Client: The target is bacterial small ribosomal subunit protein bS6: MTKRRKKLKNYEVLTVFKASLDADEIDKNLSKIEENVNKFEGKIVKVEKIGRKKLAYDIQKFSDGYFVNQIVALPAEKVKEFRRMLKLNDNILRIMLLDITEKAAV

The starting antibody Fv is: VH: QVQLQQSGPGLVKPSQTLSLTCAISGDSILALFPTLNWIRQSPSRGLEWLGRILVIGLPRNDYALSVKSRITINPDTSKNQFSLQLNSVTPEDTAVYYCARILLDIDEFESIWGQGTLVTVSS VL: DIQMTQSPSSLSASVGDRVTITCRASQTVDEFLAWYQQKPGKAPKLLIYAADTLESGVPSRFSGSGSGTDFTLTISSLQPEDFATYYCQQYNGYFTFGQGTKVEIK

Backbone model:
Amino acid sequence: MTKRRKKLKNYEVLTVFKASLDADEIDKNLSKIEENVNKFEGKIVKVEKIGRKKLAYDIQKFSDGYFVNQIVALPAEKVKEFRRMLKLNDNILRIMLLDITEKAAV
Amino acid sequence: QVQLQQSGPGLVKPSQTLSLTCAISGDSILALFPTLNWIRQSPSRGLEWLGRILVIGLPRNDYALSVKSRITINPDTSKNQFSLQLNSVTPEDTAVYYCARILLDIDEFESIWGQGTLVTVSS
Amino acid sequence: DIQMTQSPSSLSASVGDRVTITCRASQTVDEFLAWYQQKPGKAPKLLIYAADTLESGVPSRFSGSGSGTDFTLTISSLQPEDFATYYCQQYNGYFTFGQGTKVEIK
């Protein structure tokens, strides 16, 4: 019986990291995210370091955050584990995760 | 608390552009992870999501396939507002138009709507 | 392109009745399903999100259940203020609404 090949979906992941992280710590966190995505048989399609921005209100005593947007290709059945991994990361203040497989035009 | 107030004309002629504005009070348009949406409602189509803008980081727009060739949603962060433009309208675009702020944090959900604006497309 | 189908399209009920409304998605939306109440001339009001989480200030007679493709809104004992139209909305990616269910007084 032929095994069904995994279909990857594209997700937009916007993360806000604690402003206390320096550049090396940001890169370490992004590398860990990539390691887990590869483990889930996905791939990082795009990474955009947006940078530090002032928050409209404090989150966990932080008035600023470091914003990173990523496009991540994952098997749909692995997305729940990916969300959980992101939620358990103490360095991340907030996460937005959207299925963009059929992306609308600007 | 957070309130959305809509403004714009209620009558638009066919082939012209429908334009509406939504003003946000009680919070910044730049609050974390809001999507700023336009939704319309008619007897024949029910509630129909038209599109959204994300204003945090690099602004981007997601539009419904049914209208994406005709729609533009723009922020105005200096006025804490965002707008809808829908080009080349026909009578089928007659509806009540709502703006809505919908928060998409993986753990939370917020859905706050404006009061609605009836827009009639007629000669 | 996720279509949401509500059932029934309308129903008549008496005060005190148990009311059940269903919503079916054309593909999985996981738990990302919201329920709204709409009264004539008013915007939709959020009742439930994440399939089963009651919004603050919403009476406990409202409850939601389901995941994946099949979802249910239940009103355990219908009150006079509950005569309205109810909508489901999926938010797993883009947004799609059900066609609505009108609950009328018998």
């Amino acid at each position: 019986m032929t095994k069904r090949r995994k279909k990857l979906k594209n997700y937009e992941v916007l993360t806000v990291f604690k402003a206390s992280l320096d550049a090396d710590e940001i890169d370490k966190n992004l590398s860990k995210i990539e390691e887990n995505v590869n483990k889930f048989e996905g791939k990082i399609v795009k990474v955009e370091k947006i940078g530090r921005k002032k928050l409209a209100y404090d989150i966990q005593k932080f008035s600023d955050g470091y914003f990173v947007n990523q496009i991540v290709a994952l098997p749909a059945e692995k997305v729940k584990e990916f969300r959980r991994m992101l939620k358990l990361n103490d360095n991340i203040l907030r996460i937005m995760l959207l299925d963009i497989t059929e992306k609308a035009a600007v | 608390q957070v309130q959305l107030q809509q403004s714009g004309p209620g009558l638009v002629k066919p082939s012209q552009t429908l334009s509406l504005t939504c003003a946000i009070s009680g919070d910044s348009i730049l609050a974390l992870f809001p999507t700023l949406n336009w939704i319309r409602q008619s007897p024949s189509r029910g509630l129909e999501w038209l599109g959204r803008i994300l204003v945090i980081g690099l602004p981007r727009n997601d539009y419904a396939l049914s209208v994406k060739s005709r729609i533009t949603i723009n922020p105005d962060t200096s006025k804490n507002q965002f707008s809808l433009q829908l080009n080349s309208v026909t009578p089928e675009d007659t509806a009540v138009y709502y703006c809505a702020r919908i928060l998409l944090d993986i753990d939370e959900f917020e859905s706050i709507w404006g009061q609605g604006t009836l827009v009639t497309v007629s000669s | 392109d996720i279509q949401m189908t509500q059932s029934p399209s309308s129903l008549s009920a008496s005060v005190g009745d148990r009311v059940t409304i269903t919503c079916r998605a054309s593909q999985t939306v996981d738990e990302f399903l919201a329920w709204y109440q709409q009264k004539p001339g008013k915007a939709p009001k959020l009742l439930i999100y994440a399939a089963d989480t009651l919004e603050s200030g919403v009476p406990s007679r409202f409850s939601g259940s389901g995941s994946g493709t099949d979802f249910t809104l239940t009103i355990s004992s219908l009150q006079p203020e509950d005569f309205a139209t109810y909508y489901c909305q999926q938010y797993n990616g883009y947004f799609t609404f059900g066609q609505g269910t009108k609950v009328e007084i018998k």

Consultant: All structures and binding outcomes here are computed predictions, not laboratory measurements.

Client: Numbering sequentially along each chain, what happens with heavy-chain leucine 58 to valine, plus light-chain asparagine 92 to serine and tyrosine 94 to valine?

Consultant: Predicted binding is stronger, making this design the current lead. In CDR-L3, Ser92 forms a backbone-to-backbone hydrogen bond with target Asp99, which asparagine only grazes, while Val94 gives up tyrosine's contact with target Lys103. Heavy-chain Val58, in CDR-H2, loses only marginal contacts. The new bond may explain the gain, but no change is isolated.

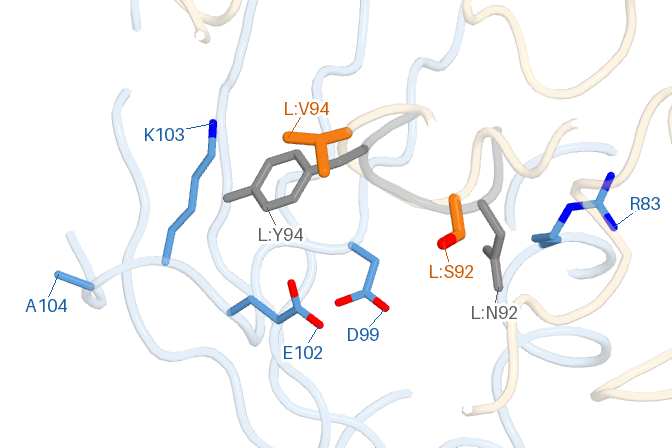
Light-chain tyrosine 94 to valine and asparagine 92 to serine near target Asp99 and Lys103, with old side chains gray, new ones orange and target residues blue. Each close-up shows one of several predicted models, with close polar atoms joined by dashes; the description keeps to bonds found in a majority of the models.

Client: What about heavy-chain leucine 30 to isoleucine and isoleucine 56 to leucine, with light-chain serine 92 to alanine?

Consultant: The calculation disfavors them. In CDR-H2, Leu56 meets target Phe67 instead of Glu12 and Met96, and in CDR-H1, Ile30 loses faint contacts. Light-chain Ala92 keeps the backbone bond, so the heavy-chain changes seem likelier causes.

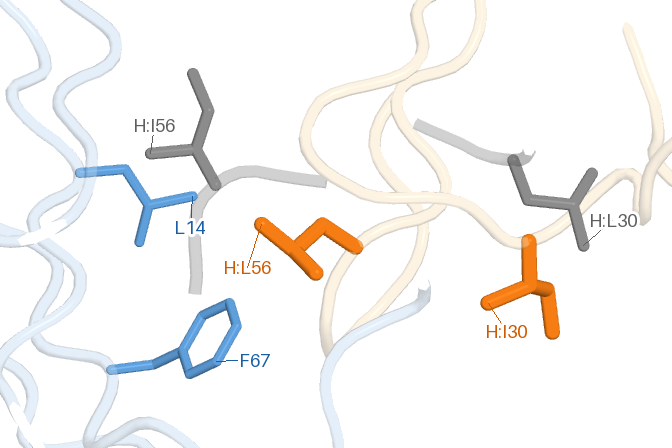
Heavy-chain isoleucine 56 to leucine and leucine 30 to isoleucine, with target Leu14 and Phe67 and the old binder overlaid on the new pose.

Client: And light-chain threonine 28 to arginine?

Consultant: Predicted binding is essentially unchanged, so the current lead stays. This CDR-L1 position hydrogen-bonds to target Lys9 through its backbone, which either residue can supply.

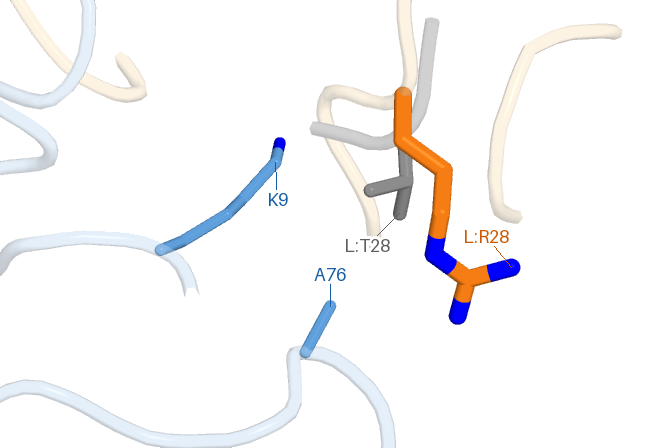
Light-chain threonine 28 to arginine, with target Lys9 and Ala76.

Client: How do heavy-chain phenylalanine 33 to histidine, isoleucine 56 to proline and leucine 104 to valine fare?

Consultant: They are predicted to destabilize the complex. Phe33, in CDR-H1, covers a largely hydrophobic patch on the target's strands: Leu14, Val16, Arg94, Ile95 and Met96. The more polar histidine holds no lasting contact, nor does heavy-chain Pro56. In CDR-H3, Leu104 rests against target Met96 and Leu98, whereas the shorter valine hardly reaches the surface. Lost nonpolar packing is the probable cost.

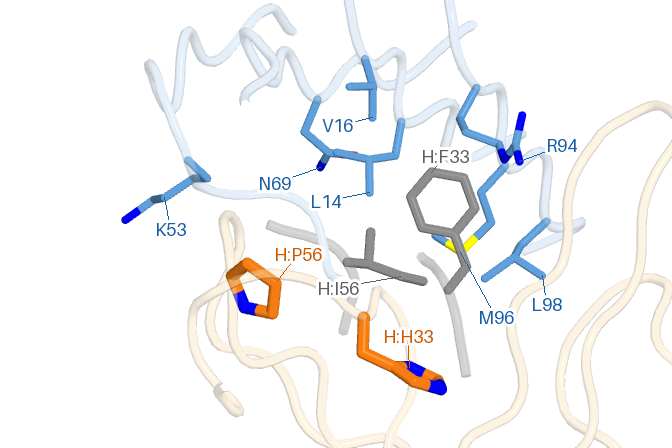
Heavy-chain phenylalanine 33 to histidine and isoleucine 56 to proline, with target Leu14, Val16 and Met96.

Client: What of heavy-chain isoleucine 56 to tryptophan, leucine 104 to arginine and aspartate 105 to valine?

Consultant: This design is expected to be a weaker binder. Heavy-chain Trp56 and Val105 add packing, but the latter forfeits aspartate's salt bridge to target Arg94. Heavy-chain Arg104 bonds to the backbone of target Leu97, yet leaves Met96 and brings charge onto a greasy surface. Those costs may outweigh the added contact.

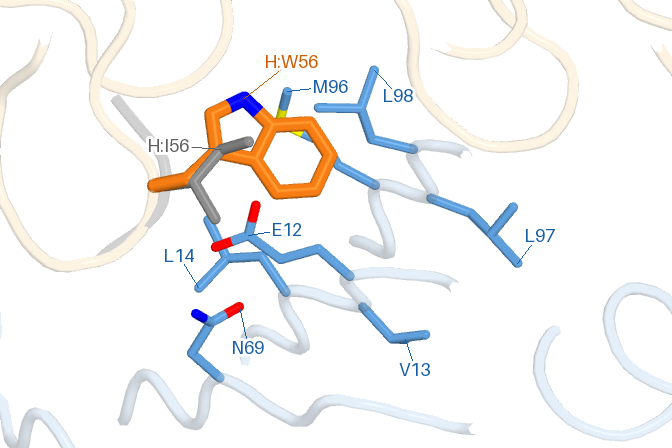
Heavy-chain isoleucine 56 to tryptophan, with target Glu12, Leu14, Met96 and Leu98.

Client: Next, heavy-chain alanine 31 to isoleucine and isoleucine 106 to glutamine, with light-chain threonine 28 to aspartate?

Consultant: Together they are predicted to impair binding. Ile106, in CDR-H3, lies against target Lys87 and Ile95 and pairs with the latter's backbone; polar glutamine keeps only glancing contacts. Light-chain Asp28 loses the bond to target Lys9. Heavy-chain Ile31 settles against target Ala56, apparently without compensating.

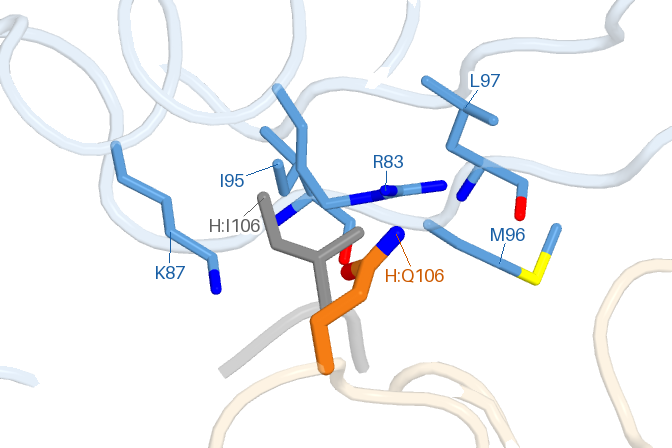
Heavy-chain isoleucine 106 to glutamine, with target Arg83, Lys87 and Ile95.

Client: And heavy-chain isoleucine 56 to serine and leucine 104 to isoleucine, with light-chain phenylalanine 32 to aspartate?

Consultant: This combination is predicted to stabilize the complex and becomes the current lead. In CDR-L1, Asp32 trades phenylalanine's packing against target Arg83 and Leu97 for a salt bridge with Arg83, plausibly suiting that basic helix. Heavy-chain Ile104 retains contact with target Met96 and Leu98, while heavy-chain Ser56 largely withdraws. Their separate contributions are unknown.

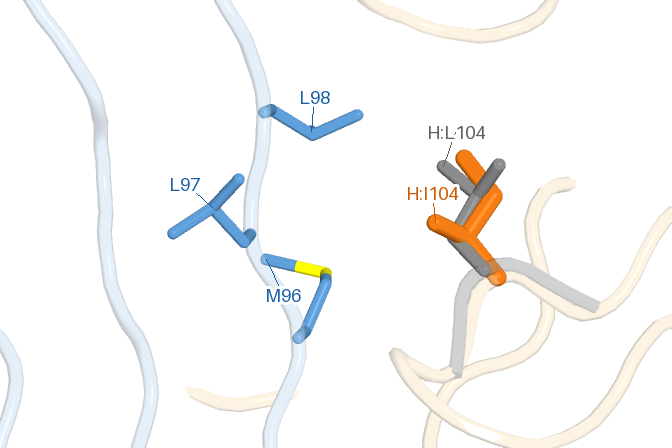
Heavy-chain leucine 104 to isoleucine, with target Met96, Leu97 and Leu98.

Client: What does light-chain serine 92 to leucine do?

Consultant: It is predicted to improve binding and joins the current lead. Leucine preserves the backbone bond to target Asp99 and adds packing against that residue and target Tyr11. As the only change, it earns the credit, probably by covering surface that serine cannot reach.

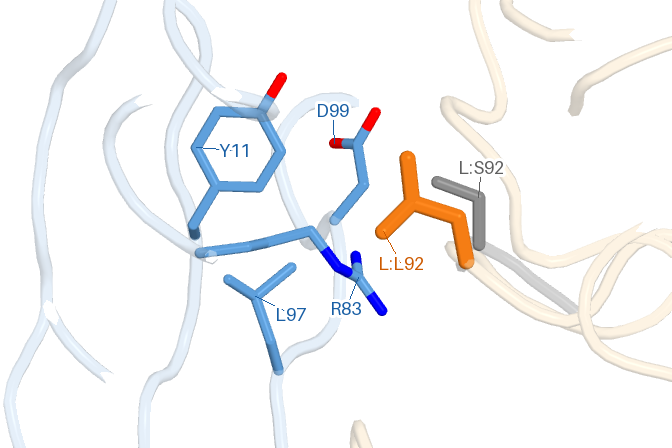
Light-chain serine 92 to leucine, with target Tyr11 and Asp99.

Client: And heavy-chain leucine 32 to serine?

Consultant: Predicted binding is weaker. This CDR-H1 leucine nestles against target Ile59 and Arg94, whereas small, polar serine merely skims the target's Lys54 to Ala56. Heavy-chain Ile104 also loses target Leu98. Nonpolar bulk appears useful here.

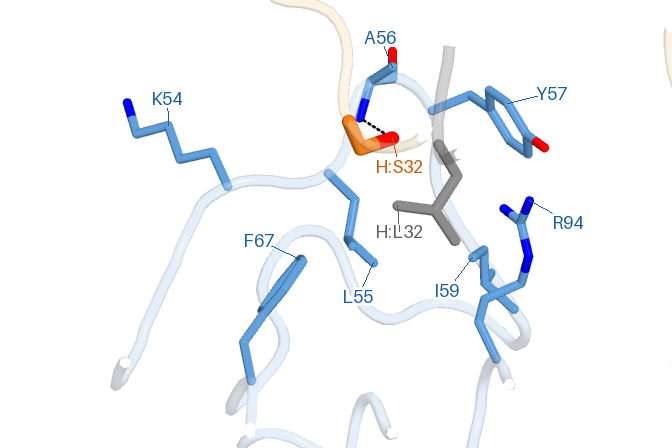
Heavy-chain leucine 32 to serine, with target Lys54, Ile59 and Arg94.

Client: How about heavy-chain glycine 57 to proline?

Consultant: It is disfavored by the calculation. Proline sits against target Leu14, Lys53 and Phe67, where glycine makes little contact, so the contacts don't explain the result. CDR-H2 may need glycine's backbone freedom.

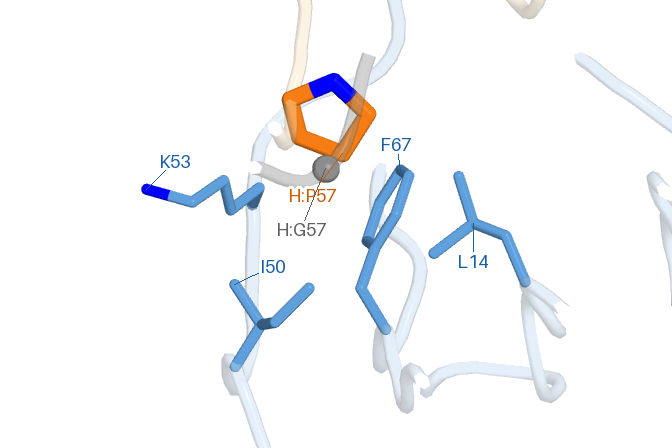
Heavy-chain glycine 57 to proline, with target Leu14, Lys53 and Phe67.

Client: What follows from heavy-chain phenylalanine 33 to methionine and isoleucine 106 to leucine, with light-chain valine 94 to tyrosine?

Consultant: A much weaker binder is expected. Heavy-chain Met33 loses target Val16, Ile95 and Met96, and heavy-chain Leu106 lacks the backbone bond to target Ile95. Light-chain Tyr94 gains packing against target Leu98, Ile100 and Lys103, but heavy-chain Ile104 loses its own. The hydrophobic center seems to loosen.

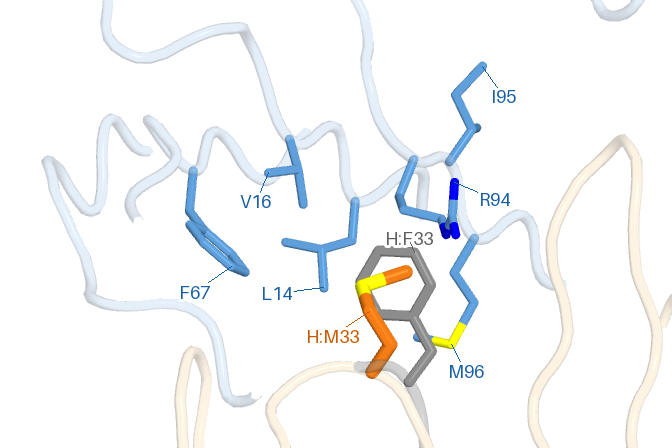
Heavy-chain phenylalanine 33 to methionine, with target Leu14, Val16 and Arg94.

Client: Suppose heavy-chain isoleucine 106 to leucine and light-chain valine 94 to tyrosine come with heavy-chain leucine 32 to serine instead?

Consultant: That is predicted to impair binding greatly. Heavy-chain Ser32 finds target Phe67 and the Lys54 backbone, but heavy-chain Leu106 again lacks its backbone bond, and light-chain Leu92 loses target Tyr11. The drop exceeds that for serine alone, suggesting harm from one or both accompanying changes.

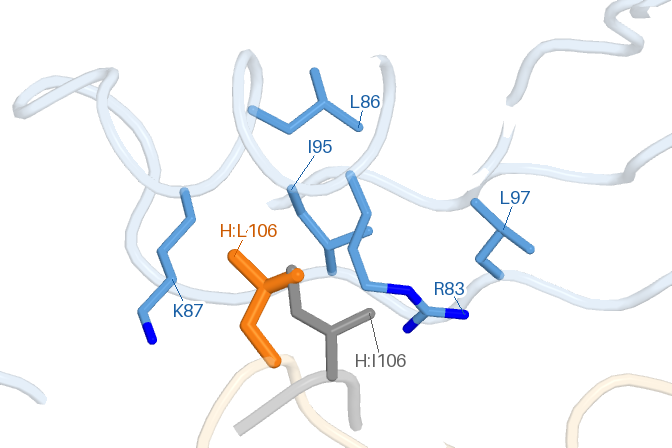
Heavy-chain isoleucine 106 to leucine, with target Arg83, Lys87 and Ile95.

Client: What about heavy-chain leucine 32 to lysine and aspartate 107 to alanine, with light-chain glutamate 31 to methionine?

Consultant: The calculation strongly disfavors this design. Salt bridges vanish between heavy-chain Asp107 and target Lys87, and between light-chain Glu31 and target Lys80. Heavy-chain Lys32 leaves target Ile59 and Arg94 for Tyr57. Removing acids while adding positive charge probably suits this basic surface poorly.

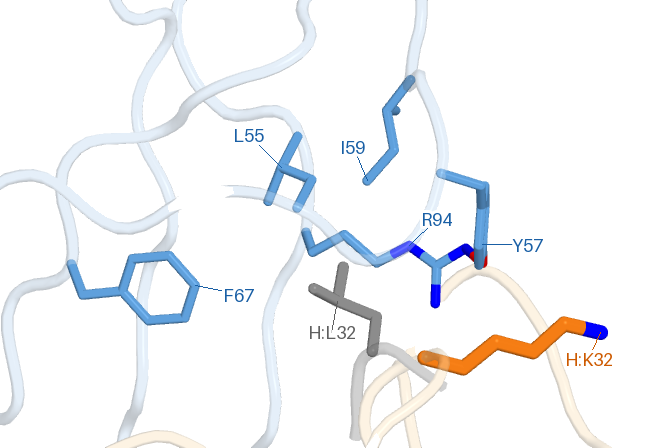
Heavy-chain leucine 32 to lysine, with target Tyr57, Ile59 and Arg94.

Client: And heavy-chain valine 58 to threonine and isoleucine 106 to valine, with light-chain aspartate 32 to histidine?

Consultant: Predicted binding is far weaker. Light-chain His32 offers target Arg83 a hydrogen bond in place of a salt bridge, although light-chain Glu31 picks up a bridge there. Heavy-chain Val106 keeps its backbone bond but shifts from target Lys87 to Arg83, and heavy-chain Thr58 stays peripheral. Light-chain contacts with target Lys9 and Tyr11 also disappear, so several losses may add up.

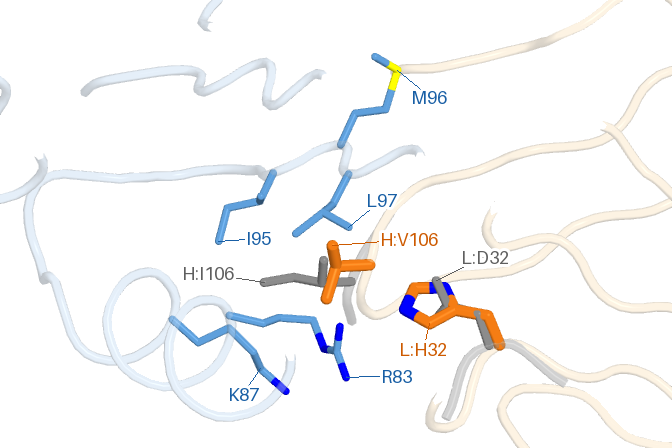
Heavy-chain isoleucine 106 to valine and light-chain aspartate 32 to histidine, with target Arg83, Lys87 and Ile95.

Client: What does heavy-chain phenylalanine 33 to methionine do alone?

Consultant: It is predicted to destabilize the complex. Methionine keeps most of the ring's partners but misses target Val16, while heavy-chain Leu32 and Ile104 lose target Arg94 and Leu98, respectively. A broad, rigid ring may both fill the patch and steady its neighbors.

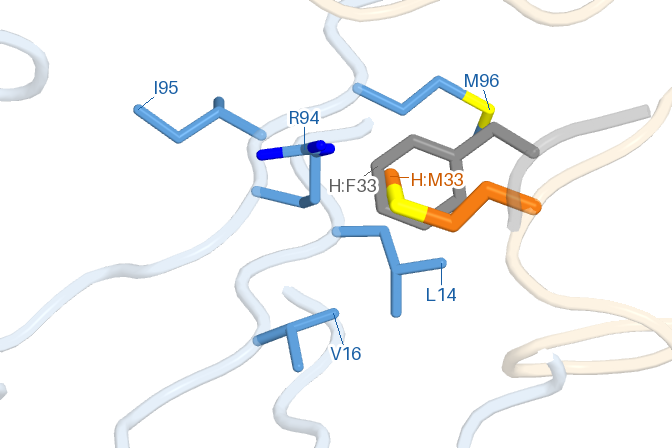
Heavy-chain phenylalanine 33 to methionine, with target Val16, Ile95 and Met96.

Client: Which design comes out best overall?

Consultant: The current lead, completed by light-chain serine 92 to leucine: VH: QVQLQQSGPGLVKPSQTLSLTCAISGDSILALFPTLNWIRQSPSRGLEWLGRILVSGVPRNDYALSVKSRITINPDTSKNQFSLQLNSVTPEDTAVYYCARILIDIDEFESIWGQGTLVTVSS VL: DIQMTQSPSSLSASVGDRVTITCRASQTVDEDLAWYQQKPGKAPKLLIYAADTLESGVPSRFSGSGSGTDFTLTISSLQPEDFATYYCQQYLGVFTFGQGTKVEIK

It carries heavy-chain Ser56, Val58 and Ile104, and light-chain Asp32, Leu92 and Val94. It is expected to be a much stronger binder than the start, with moderate confidence in the modelled interface.

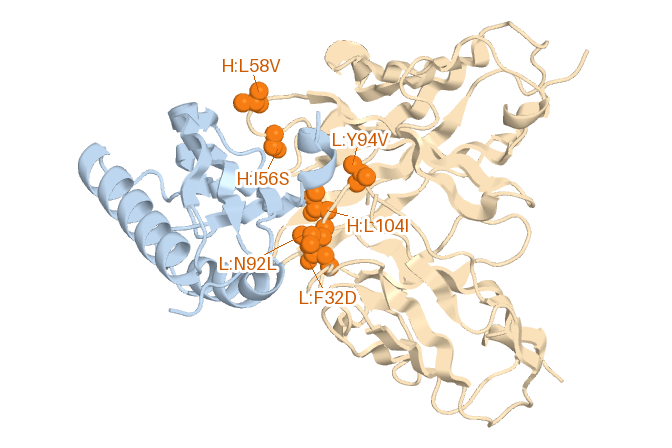
The final complex, with the target pale blue, the binder pale orange and side chains differing from the start as orange spheres.

Client: So what does this target want from a binder?

Consultant: The predictions favor a hydrophobic center flanked by acids. On the heavy chain, that means aromatic Phe33 over target Leu14, Val16 and Met96, with aliphatic side chains at heavy-chain positions 32, 104 and 106. Heavy-chain Ile106 and light-chain Leu92 combine packing with backbone bonds to target Ile95 and Asp99, respectively.

Around them, light-chain Asp30, Glu31 and Asp32 meet target Arg83 and Lys80, while heavy-chain Asp107 and Glu108 meet target Lys87 and Arg94.

Single changes argue against serine at heavy-chain 32, methionine at 33 and proline at 57. Combined changes suggest also avoiding replacement of heavy-chain Ile106, loss of the acids, or polar residues in the center. Extra contacts are not reliably favored unless the existing packing, backbone bonds and charge pairing hold, and even then a constrained loop may offset them.